# Mutating a nanobody against a bacterial DinB-like domain-containing protein

Target, a bacterial DinB-like domain-containing protein: MTWRPVEGMLTLGQLVRHLAQAEMMCQEVVKGHWDLKQLLAVRRDLDLIEATGPAENLMAELALLEVTHRETLELLGTLTDEDLARSMNGLAGRVTLYDVILGLCEHEAHHRGQIVAYLRMLGIEHLSPWGF

Starting nanobody, numbered sequentially along its chain: QVQLVESGGGLVQPGGSLRLSCAASGFTDDNYSIAWFRQAPGKEREGVSWLIVGYGYTTYVDSVKDRFTISRHNANNTVYLQMNMLKPEDTAIYYCAALRGKFLTYTAGAYDYWGQGTQVTVSS

Modelled complex:
């Protein structure tokens, strides 16, 4: 589905890709390849549609998210309390890896709300965003 | 160190085919993505095809969809761009670019590694 609510907003497929790519970036931070300041600087000046790229096949994007999320969970399952306390540069000072992971959760909740709004605009029945 | 080397460009008539190669070396695992960008004279560099290596995920811009196919051969660490039904507007320098991590973007500035480019000319 390539529908979007208005010009300039992500399609539903692009929203799903955006969630997957946020997890991919978080994986790189966990592995020590990037810090949060570098990650956020890369995204600061990007048009969100340009940053996401083509995502015409919603089922393919859902499959990509599923694989990505499974890898994220496996990686997070290897972390110790010491790993979570590791500090790095954030936008306004030092943050921990725990803070970065919490930020990923907040990012997902934000876009889950968008997805629910999209589904309601399309008249599609859906489960509660809270899982019950 | 990562190096990308393109080959396979040339002159071809409209409706013809070319296969570009991007030999990637210096990656120690499949945690990267490859994109083909192109730049026509007087225009900005634009992405045309993407491969997330670790997932085998591919995607394309609409203007090349169904004509171009990106693929990878694990045995030689080479990414290919098969270009069919070529049109004069496909004339450009084609660049192979790579980004660490399993994600993609249209934004050329996000890619860390670049080849030198290979010329594709579609003309009678």
């Amino acid at each position: 589905m390539t529908w979007r609510p208005v010009e300039g907003m992500l399609t539903l497929g692009q929203l799903v890709r955006h969630l997957a790519q946020a997890e991919m970036m978080c994986q790189e931070v966990v592995k020590g390849h990037w810090d949060l300041k570098q990650l956020l600087a890369v995204r600061r000046d990007l048009d969100l549609i340009e940053a996401t790229g083509p995502a015409e096949n919603l089922m393919a994007e859902l499959a990509l998210l599923e694989v990505t999320h499974r890898e994220t969970l496996e990686l997070l399952g290897t972390l110790t309390d010491e790993d979570l306390a590791r500090s790095m540069n954030g936008l306004a000072g030092r943050v921990t890896l725990y803070d970065v992971i919490l930020g990923l959760c907040e990012h997902e909740a934000h876009h889950r709300g968008q997805i629910v709004a999209y589904l309601r605009m399309l008249g599609i029945e859906h489960l509660s965003p809270w899982g019950f | 160190q990562v190096q990308l080397v393109e080959s396979g460009g040339g002159l071809v008539q409209p409706g013809g085919s070319l296969r570009l190669s991007c030999a990637a070396s210096g990656f120690t695992d499949d945690n990267y993505s490859i994109a083909w960008f192109r730049q026509a004279p007087g225009k900005e560099r634009e992405g045309v095809s993407w491969l997330i290596v670790g997932y085998g995920y591919t995607t394309y811009v609409d203007s090349v969809k169904d004509r171009f196919t990106i693929s990878r051969h694990n045995a030689n660490n080479t990414v290919y761009l098969q270009m069919n039904m070529l049109k004069p507007e496909d004339t450009a320098i084609y660049y192979c670019a790579a980004l660490r991590g399993k994600f993609l973007t249209y934004t050329a500035g996000a890619y860390d590694y670049w080849g030198q480019g290979t010329q594709v000319t579609v003309s009678s």

Every structure here, and every verdict on whether a mutation strengthens, weakens or preserves binding, is computed rather than measured.

## 1. Tyr106Pro

In models of the complex, the Tyr106Pro mutant binds less favorably than the starting design. Tyr106, in the binder's CDR3, lies against target Glu50, Gly53 and Pro54, whereas the mutant cannot be placed reliably. Proline restricts the backbone and has no amide hydrogen to donate, either of which may trouble this loop.

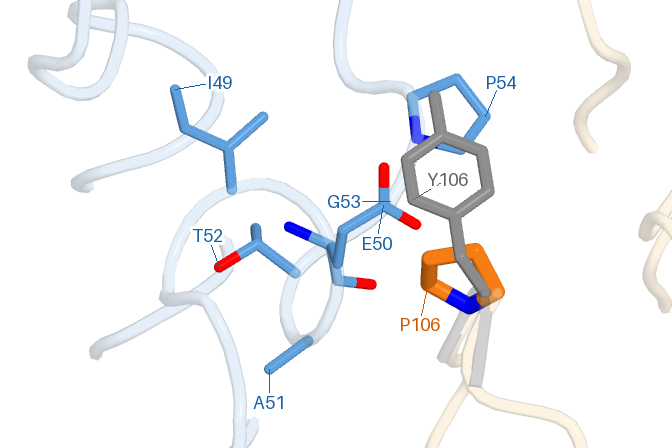
Tyr106Pro overlaid on the earlier pose near target Glu50, Gly53 and Pro54, with the old side chain gray, the new one orange and target residues blue. In every panel, a dashed line is a polar contact in that particular model; the description keeps to bonds found in a majority of the models.

## 2. Ile52Ala and Thr107Ser

With Ile52Ala and Thr107Ser, interaction with the target is predicted to be disfavored. Binder Ile52, in CDR2, only grazes target Met24 and Leu64, and Thr107, in CDR3, brushes target Glu50 and Ala51. Trimming both leaves no dependable binding mode. Such light contacts explain little, and neither mutation can be singled out.

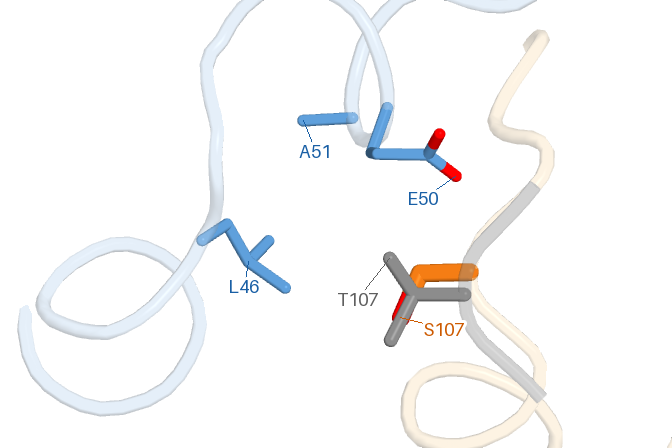
Thr107Ser overlaid on the earlier pose, beside target Leu46, Glu50 and Ala51.

## 3. Tyr55Leu and Thr105Arg

The mutant carrying Tyr55Leu and Thr105Arg behaves computationally as a compromised binder. In CDR2, Tyr55 rests against target Met24, Leu64, Val67, Thr68 and Glu71, and hydrogen-bonds to Glu71. In CDR3, Thr105 hydrogen-bonds to the backbone of target Ala51. The mutant's placement is uncertain, and either the lost phenol ring or the much longer arginine could be responsible.

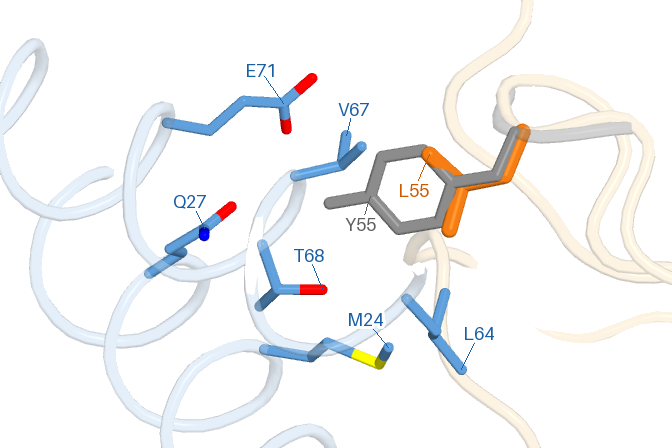
Tyr55Leu overlaid on the earlier pose, among target Met24, Leu64, Val67, Thr68 and Glu71.

## 4. Lys102Asp

When Lys102Asp is modeled, the complex is destabilized. Lys102, in CDR3, forms a salt bridge with target Glu71, and the mutant finds no convincing position on the target. Reversing the charge probably turns attraction into repulsion.

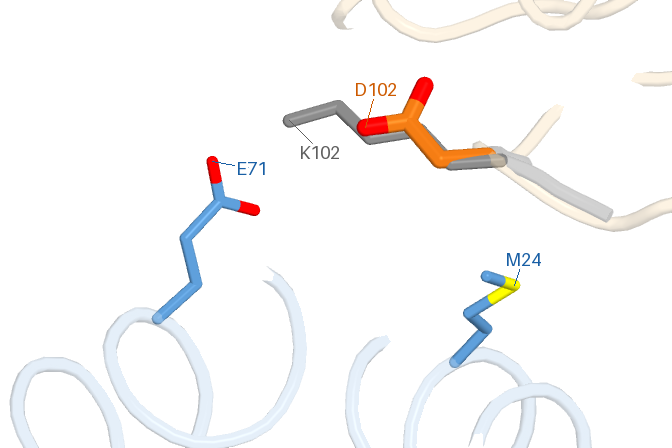
Lys102Asp overlaid on the earlier pose, with target Met24 and Glu71.

## 5. Tyr55Asn

The Tyr55Asn mutant is computed to bind far less favorably than the starting design, and its orientation is unresolved. Asparagine can form hydrogen bonds, but it is probably too short and polar to cover target Met24, Leu64 and Val67 while reaching Glu71, as tyrosine does.

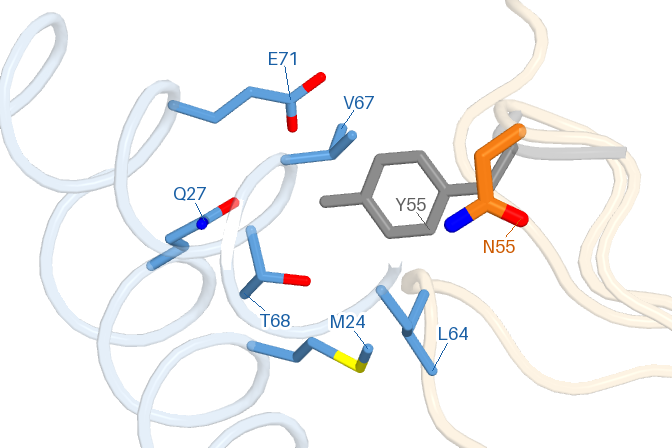
Tyr55Asn overlaid on the earlier pose, facing target Met24, Leu64, Val67 and Glu71.

## 6. Tyr106Thr

With Tyr106Thr, interaction with the target is predicted to be favored. Threonine gives up the ring's contacts with target Gly53 and Pro54, but stays against Glu50 and hydrogen-bonds to its backbone. The binder's main chain here also bonds to that of target Ala51, and Thr59 in CDR2 gains a hydrogen bond to the backbone of target Pro54.

A small hydroxyl-bearing residue seems to let the two backbones pair, which proline would do poorly. Thr106 is carried forward.

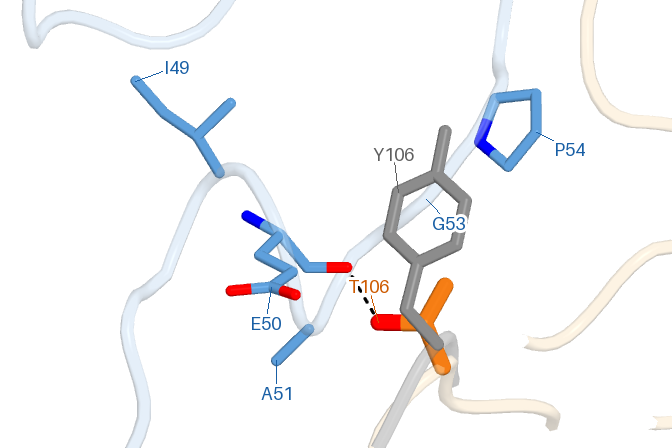
Tyr106Thr beside target Glu50, Ala51, Gly53 and Pro54.

## 7. Leu104Ala

The Leu104Ala mutant behaves in the model as a severely compromised binder relative to the best design so far. Leu104, in CDR3, leans on target Arg17, and its backbone hydrogen-bonds to target Gln21. The mutant docks differently, with Ala104 against target Trp34. Alanine has the same backbone groups, so the leucine side chain probably helps hold the loop in position.

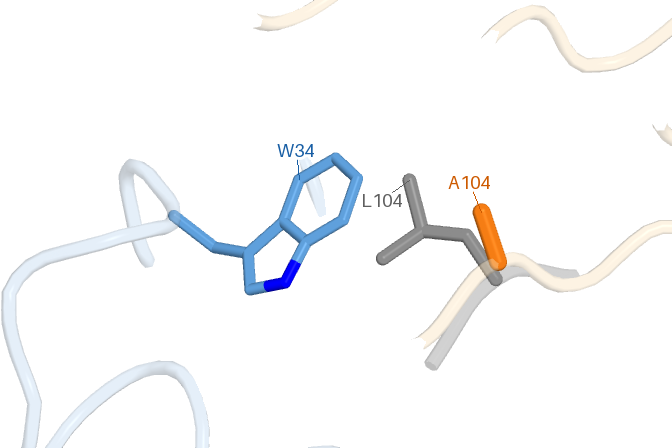
Leu104Ala near target Trp34, with the old binder overlaid on the new pose.

## 8. Tyr57His

When Tyr57His is modeled, the complex is destabilized. Tyr57, in CDR2, hydrogen-bonds to target Arg17 and Glu61 and lies against both, as well as Leu64. Histidine, probably too short to bridge them, only skims target Glu50 as the binder shifts.

Binder Thr106 gains contact and a hydrogen bond with target Asp45. However, binder Trp50 and Thr59 lose their hold on target Pro54, and Thr105 loses its bond to target Ala51.

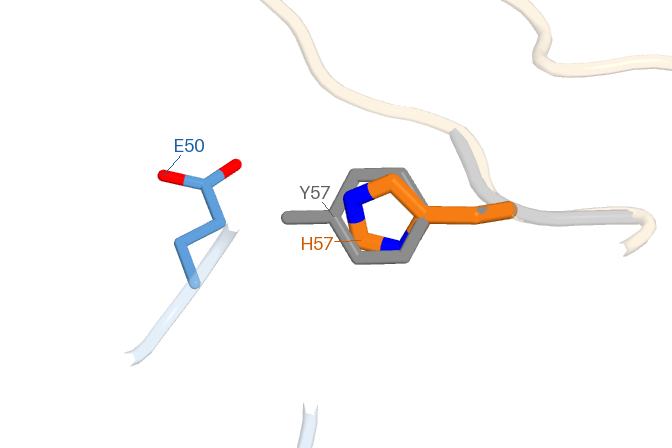
Tyr57His near target Glu50, with the old binder overlaid on the new pose.

## 9. Tyr55Phe and Arg100Leu

In models of the complex, the mutant with Tyr55Phe and Arg100Leu binds less favorably than the best design so far. The binder reorients, so Phe55 leaves tyrosine's patch for target Leu46. CDR3 position 100, previously just grazing target Trp34, now meets target Pro54 and bonds through its backbone to target Arg17. Losing the hydroxyl that bonds to target Glu71 may matter, but the two mutations cannot be separated.

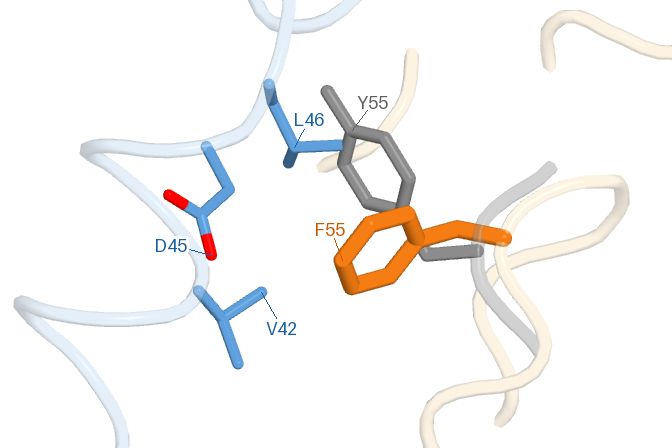
Tyr55Phe near target Val42, Asp45 and Leu46, with the old binder overlaid on the new pose.

## 10. Thr105Val

With Thr105Val, interaction with the target is predicted to be strongly disfavored, and no trustworthy arrangement emerges. Valine has nearly threonine's shape, with a methyl in place of the hydroxyl. This points to the hydrogen bond from binder Thr105 to the backbone of target Ala51 as an important anchor.

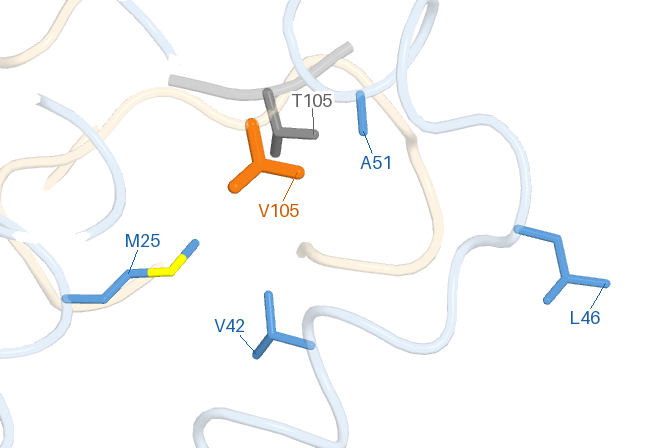
Thr105Val with target Met25, Val42, Leu46 and Ala51.

## 11. Gly101Asp

The Gly101Asp mutant behaves computationally as a much poorer binder. Gly101, in CDR3, makes only faint contact with target Glu28, and the mutant has no well-defined placement. Aspartate may repel that glutamate, or any side chain here may crowd the interface or distort the loop.

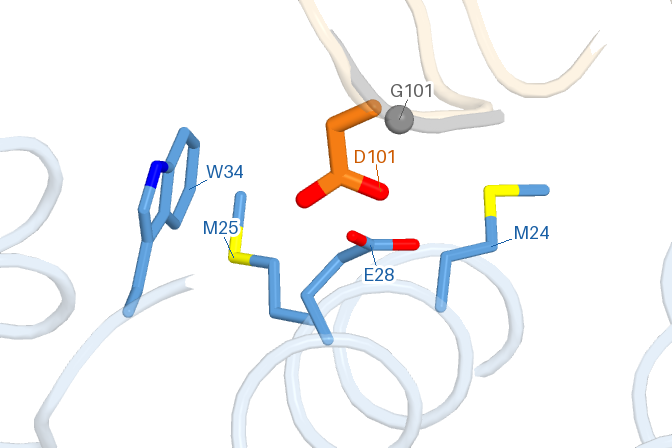
Gly101Asp overlaid on the earlier pose, near target Met24, Met25, Glu28 and Trp34.

## 12. Gly101Trp and Leu104Ala

When Gly101Trp and Leu104Ala are modeled together, the complex is greatly destabilized and its geometry is uncertain. The mutant adds a bulky ring near target Glu28 and removes the leucine that meets target Arg17. Leu104Ala is already very damaging alone, so we learn only that tryptophan does not rescue it.

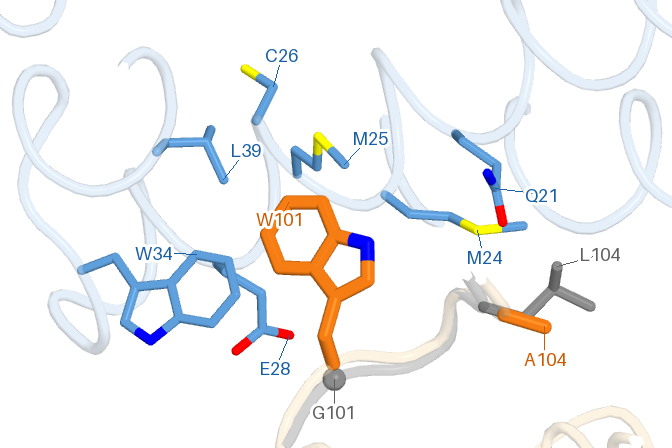
Gly101Trp and Leu104Ala overlaid on the earlier pose, near target Gln21, Met24, Glu28 and Trp34.

## 13. Leu104Tyr

The Leu104Tyr mutant is computed to bind far less favorably than the best design so far, and it cannot be positioned with confidence. Both a smaller and a larger residue now fare badly here. Leucine's size and shape seem suited to meeting target Arg17 while presenting the backbone to target Gln21.

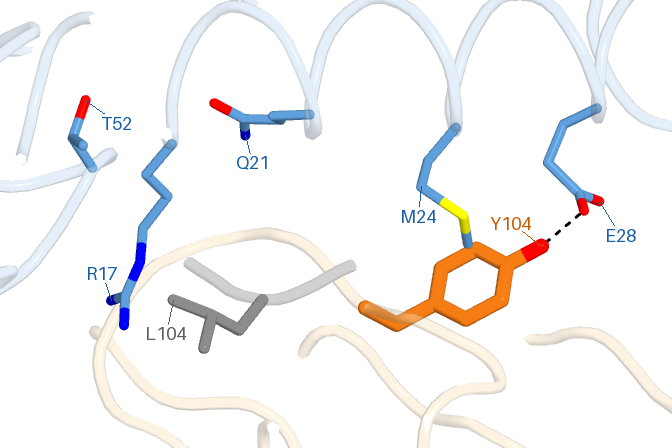
Leu104Tyr near target Arg17, Gln21 and Met24.

## 14. Thr107Arg

With Thr107Arg, interaction with the target is predicted to be favored. In the best design so far, binder Thr107 sits against target Leu46, whereas arginine lies against target Ala51. Its long aliphatic stem may support the neighboring CDR3 hydrogen bonds, but no salt bridge appears, and the contacts only partly explain the gain. Arg107 is carried forward with Thr106.

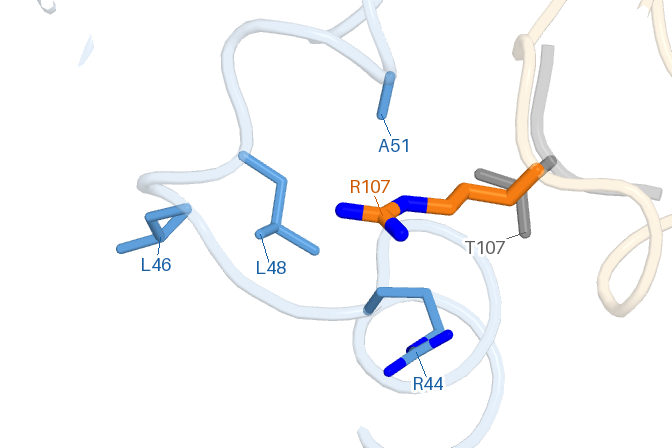
Thr107Arg among target Arg44, Leu46, Leu48 and Ala51.

## 15. Tyr57Phe

The Tyr57Phe mutant behaves in the model as a compromised binder. Phenylalanine keeps the ring's contacts with target Arg17, Ala60, Glu61 and Leu64, but loses the hydrogen bonds to Arg17 and Glu61. Taken with the histidine result, this suggests that the site needs a hydroxyl held at tyrosine's full reach.

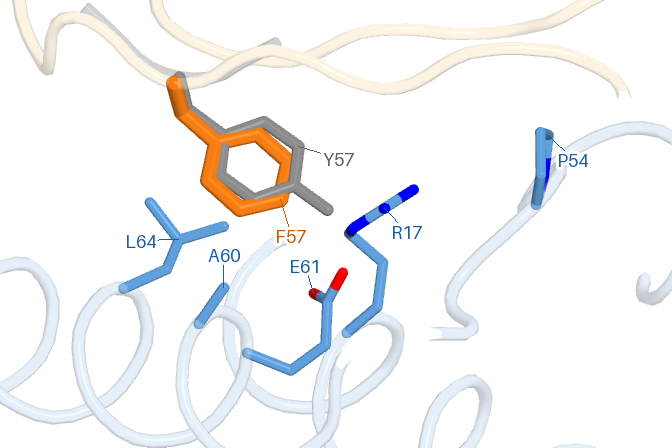
Tyr57Phe against target Arg17, Ala60, Glu61 and Leu64.

## 16. Gly54Arg

When Gly54Arg is modeled, the stability of the complex is essentially unaffected. Gly54, in CDR2, has no consistent contact with the target, while arginine forms a salt bridge with target Glu71. Binder Ile52 also settles against target Leu64, and binder Lys102 hydrogen-bonds to target Gln27. The cost of desolvating and ordering a flexible charged side chain may offset these additions. The mutation is not retained at this step.

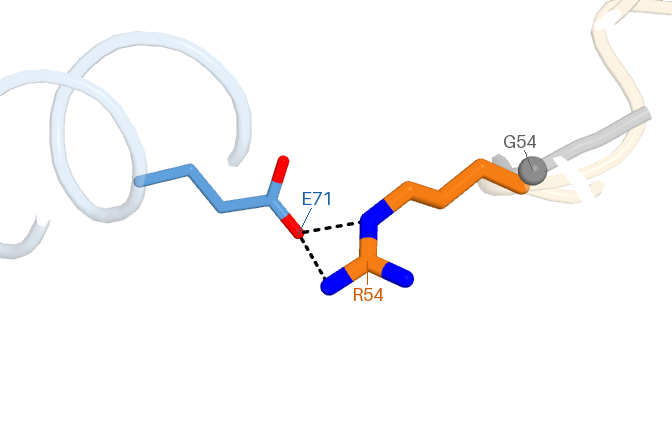
Gly54Arg beside target Glu71.

## 17. Tyr111Phe

The Tyr111Phe mutant is computed to bind far less favorably than the best design so far, with no reliable placement. Tyr111, in CDR3, has no lasting contact with the target, so the interface does not explain this result. Its hydroxyl might help maintain the shape of the loop.

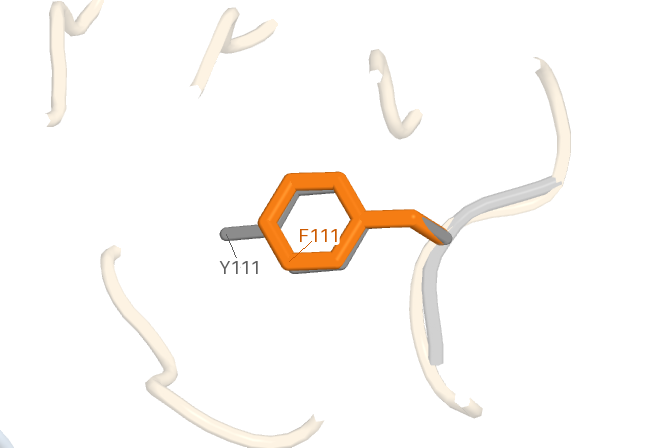
Tyr111Phe overlaid on the earlier pose, with no target residue close enough to be drawn.

## 18. Asn31Asp and Gly54Arg

With Asn31Asp and Gly54Arg, interaction with the target is predicted to be favored. In CDR1, Asn31 hydrogen-bonds to target Glu28. Aspartate instead forms a salt bridge with target Lys31, although it sits near the like charge of Glu28. Binder Arg54 lies against target Glu71 and forms a salt bridge with it.

Binder Lys102 loses its own bridge to Glu71, and now touches target Met24 and hydrogen-bonds to Gln27. Binder Ile52 gains contact with target Leu64, while Tyr55 loses contact with target Thr68. Since Gly54Arg alone is neutral, Asp31 appears to supply the gain, either by itself or in cooperation with Arg54. Both mutations are kept.

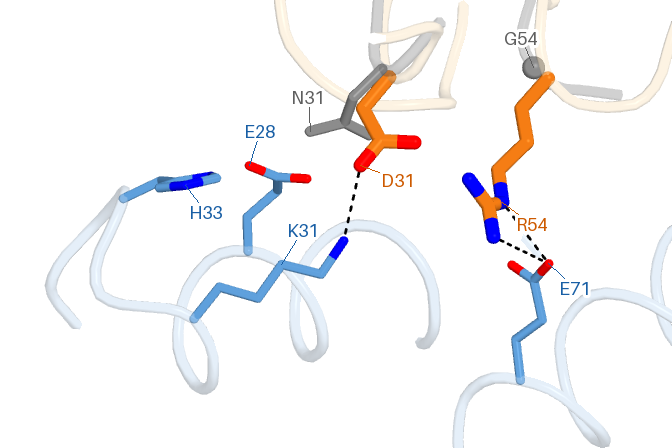
Asn31Asp and Gly54Arg with target Glu28, Lys31 and Glu71.

## The resulting design

The best design overall carries Asn31Asp, Gly54Arg, Tyr106Thr and Thr107Arg. It is predicted to bind far more favorably than the starting nanobody, with moderate confidence in the modeled interface.

Final sequence: QVQLVESGGGLVQPGGSLRLSCAASGFTDDDYSIAWFRQAPGKEREGVSWLIVRYGYTTYVDSVKDRFTISRHNANNTVYLQMNMLKPEDTAIYYCAALRGKFLTTRAGAYDYWGQGTQVTVSS

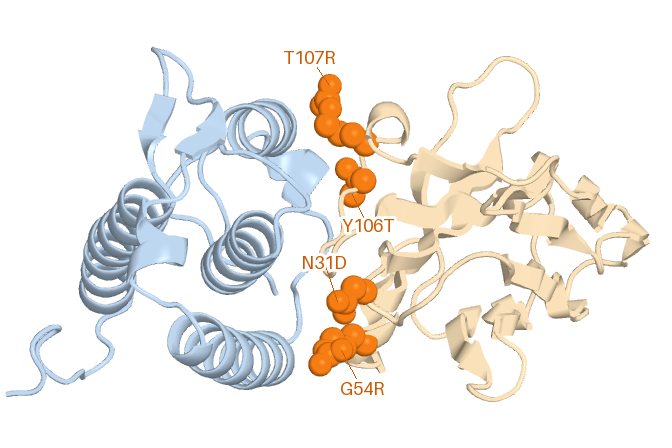
The whole final complex, with the target pale blue, the binder pale orange and the side chains that differ from the start shown as orange spheres.

## What this target wants from a binder

The predictions favor tyrosines at binder positions 55 and 57, each combining ring contact with hydrogen bonding along the target's helices. Tyr55 covers target Met24, Leu64 and Val67 and reaches Glu71, while Tyr57 bridges target Arg17 and Glu61.

In CDR3, they favor leucine at 104, threonines at 105 and 106 to bond with the backbone of target Glu50 and Ala51, and arginine at 107. Binder Phe103, against target Gln21, Met24, Met25 and Trp34, and binder Trp50, against target Pro54, also contribute contacts, although neither is tested by mutation.

Among charged residues, the models favor an acid at binder position 31, facing target Lys31, together with arginine at 54, facing target Glu71, though that arginine alone brings no gain. They argue against acids at binder positions 101 and 102, proline at 106, alanine or tyrosine at 104, a small polar residue at 55, and removing the hydroxyl at 57, 105 or 111.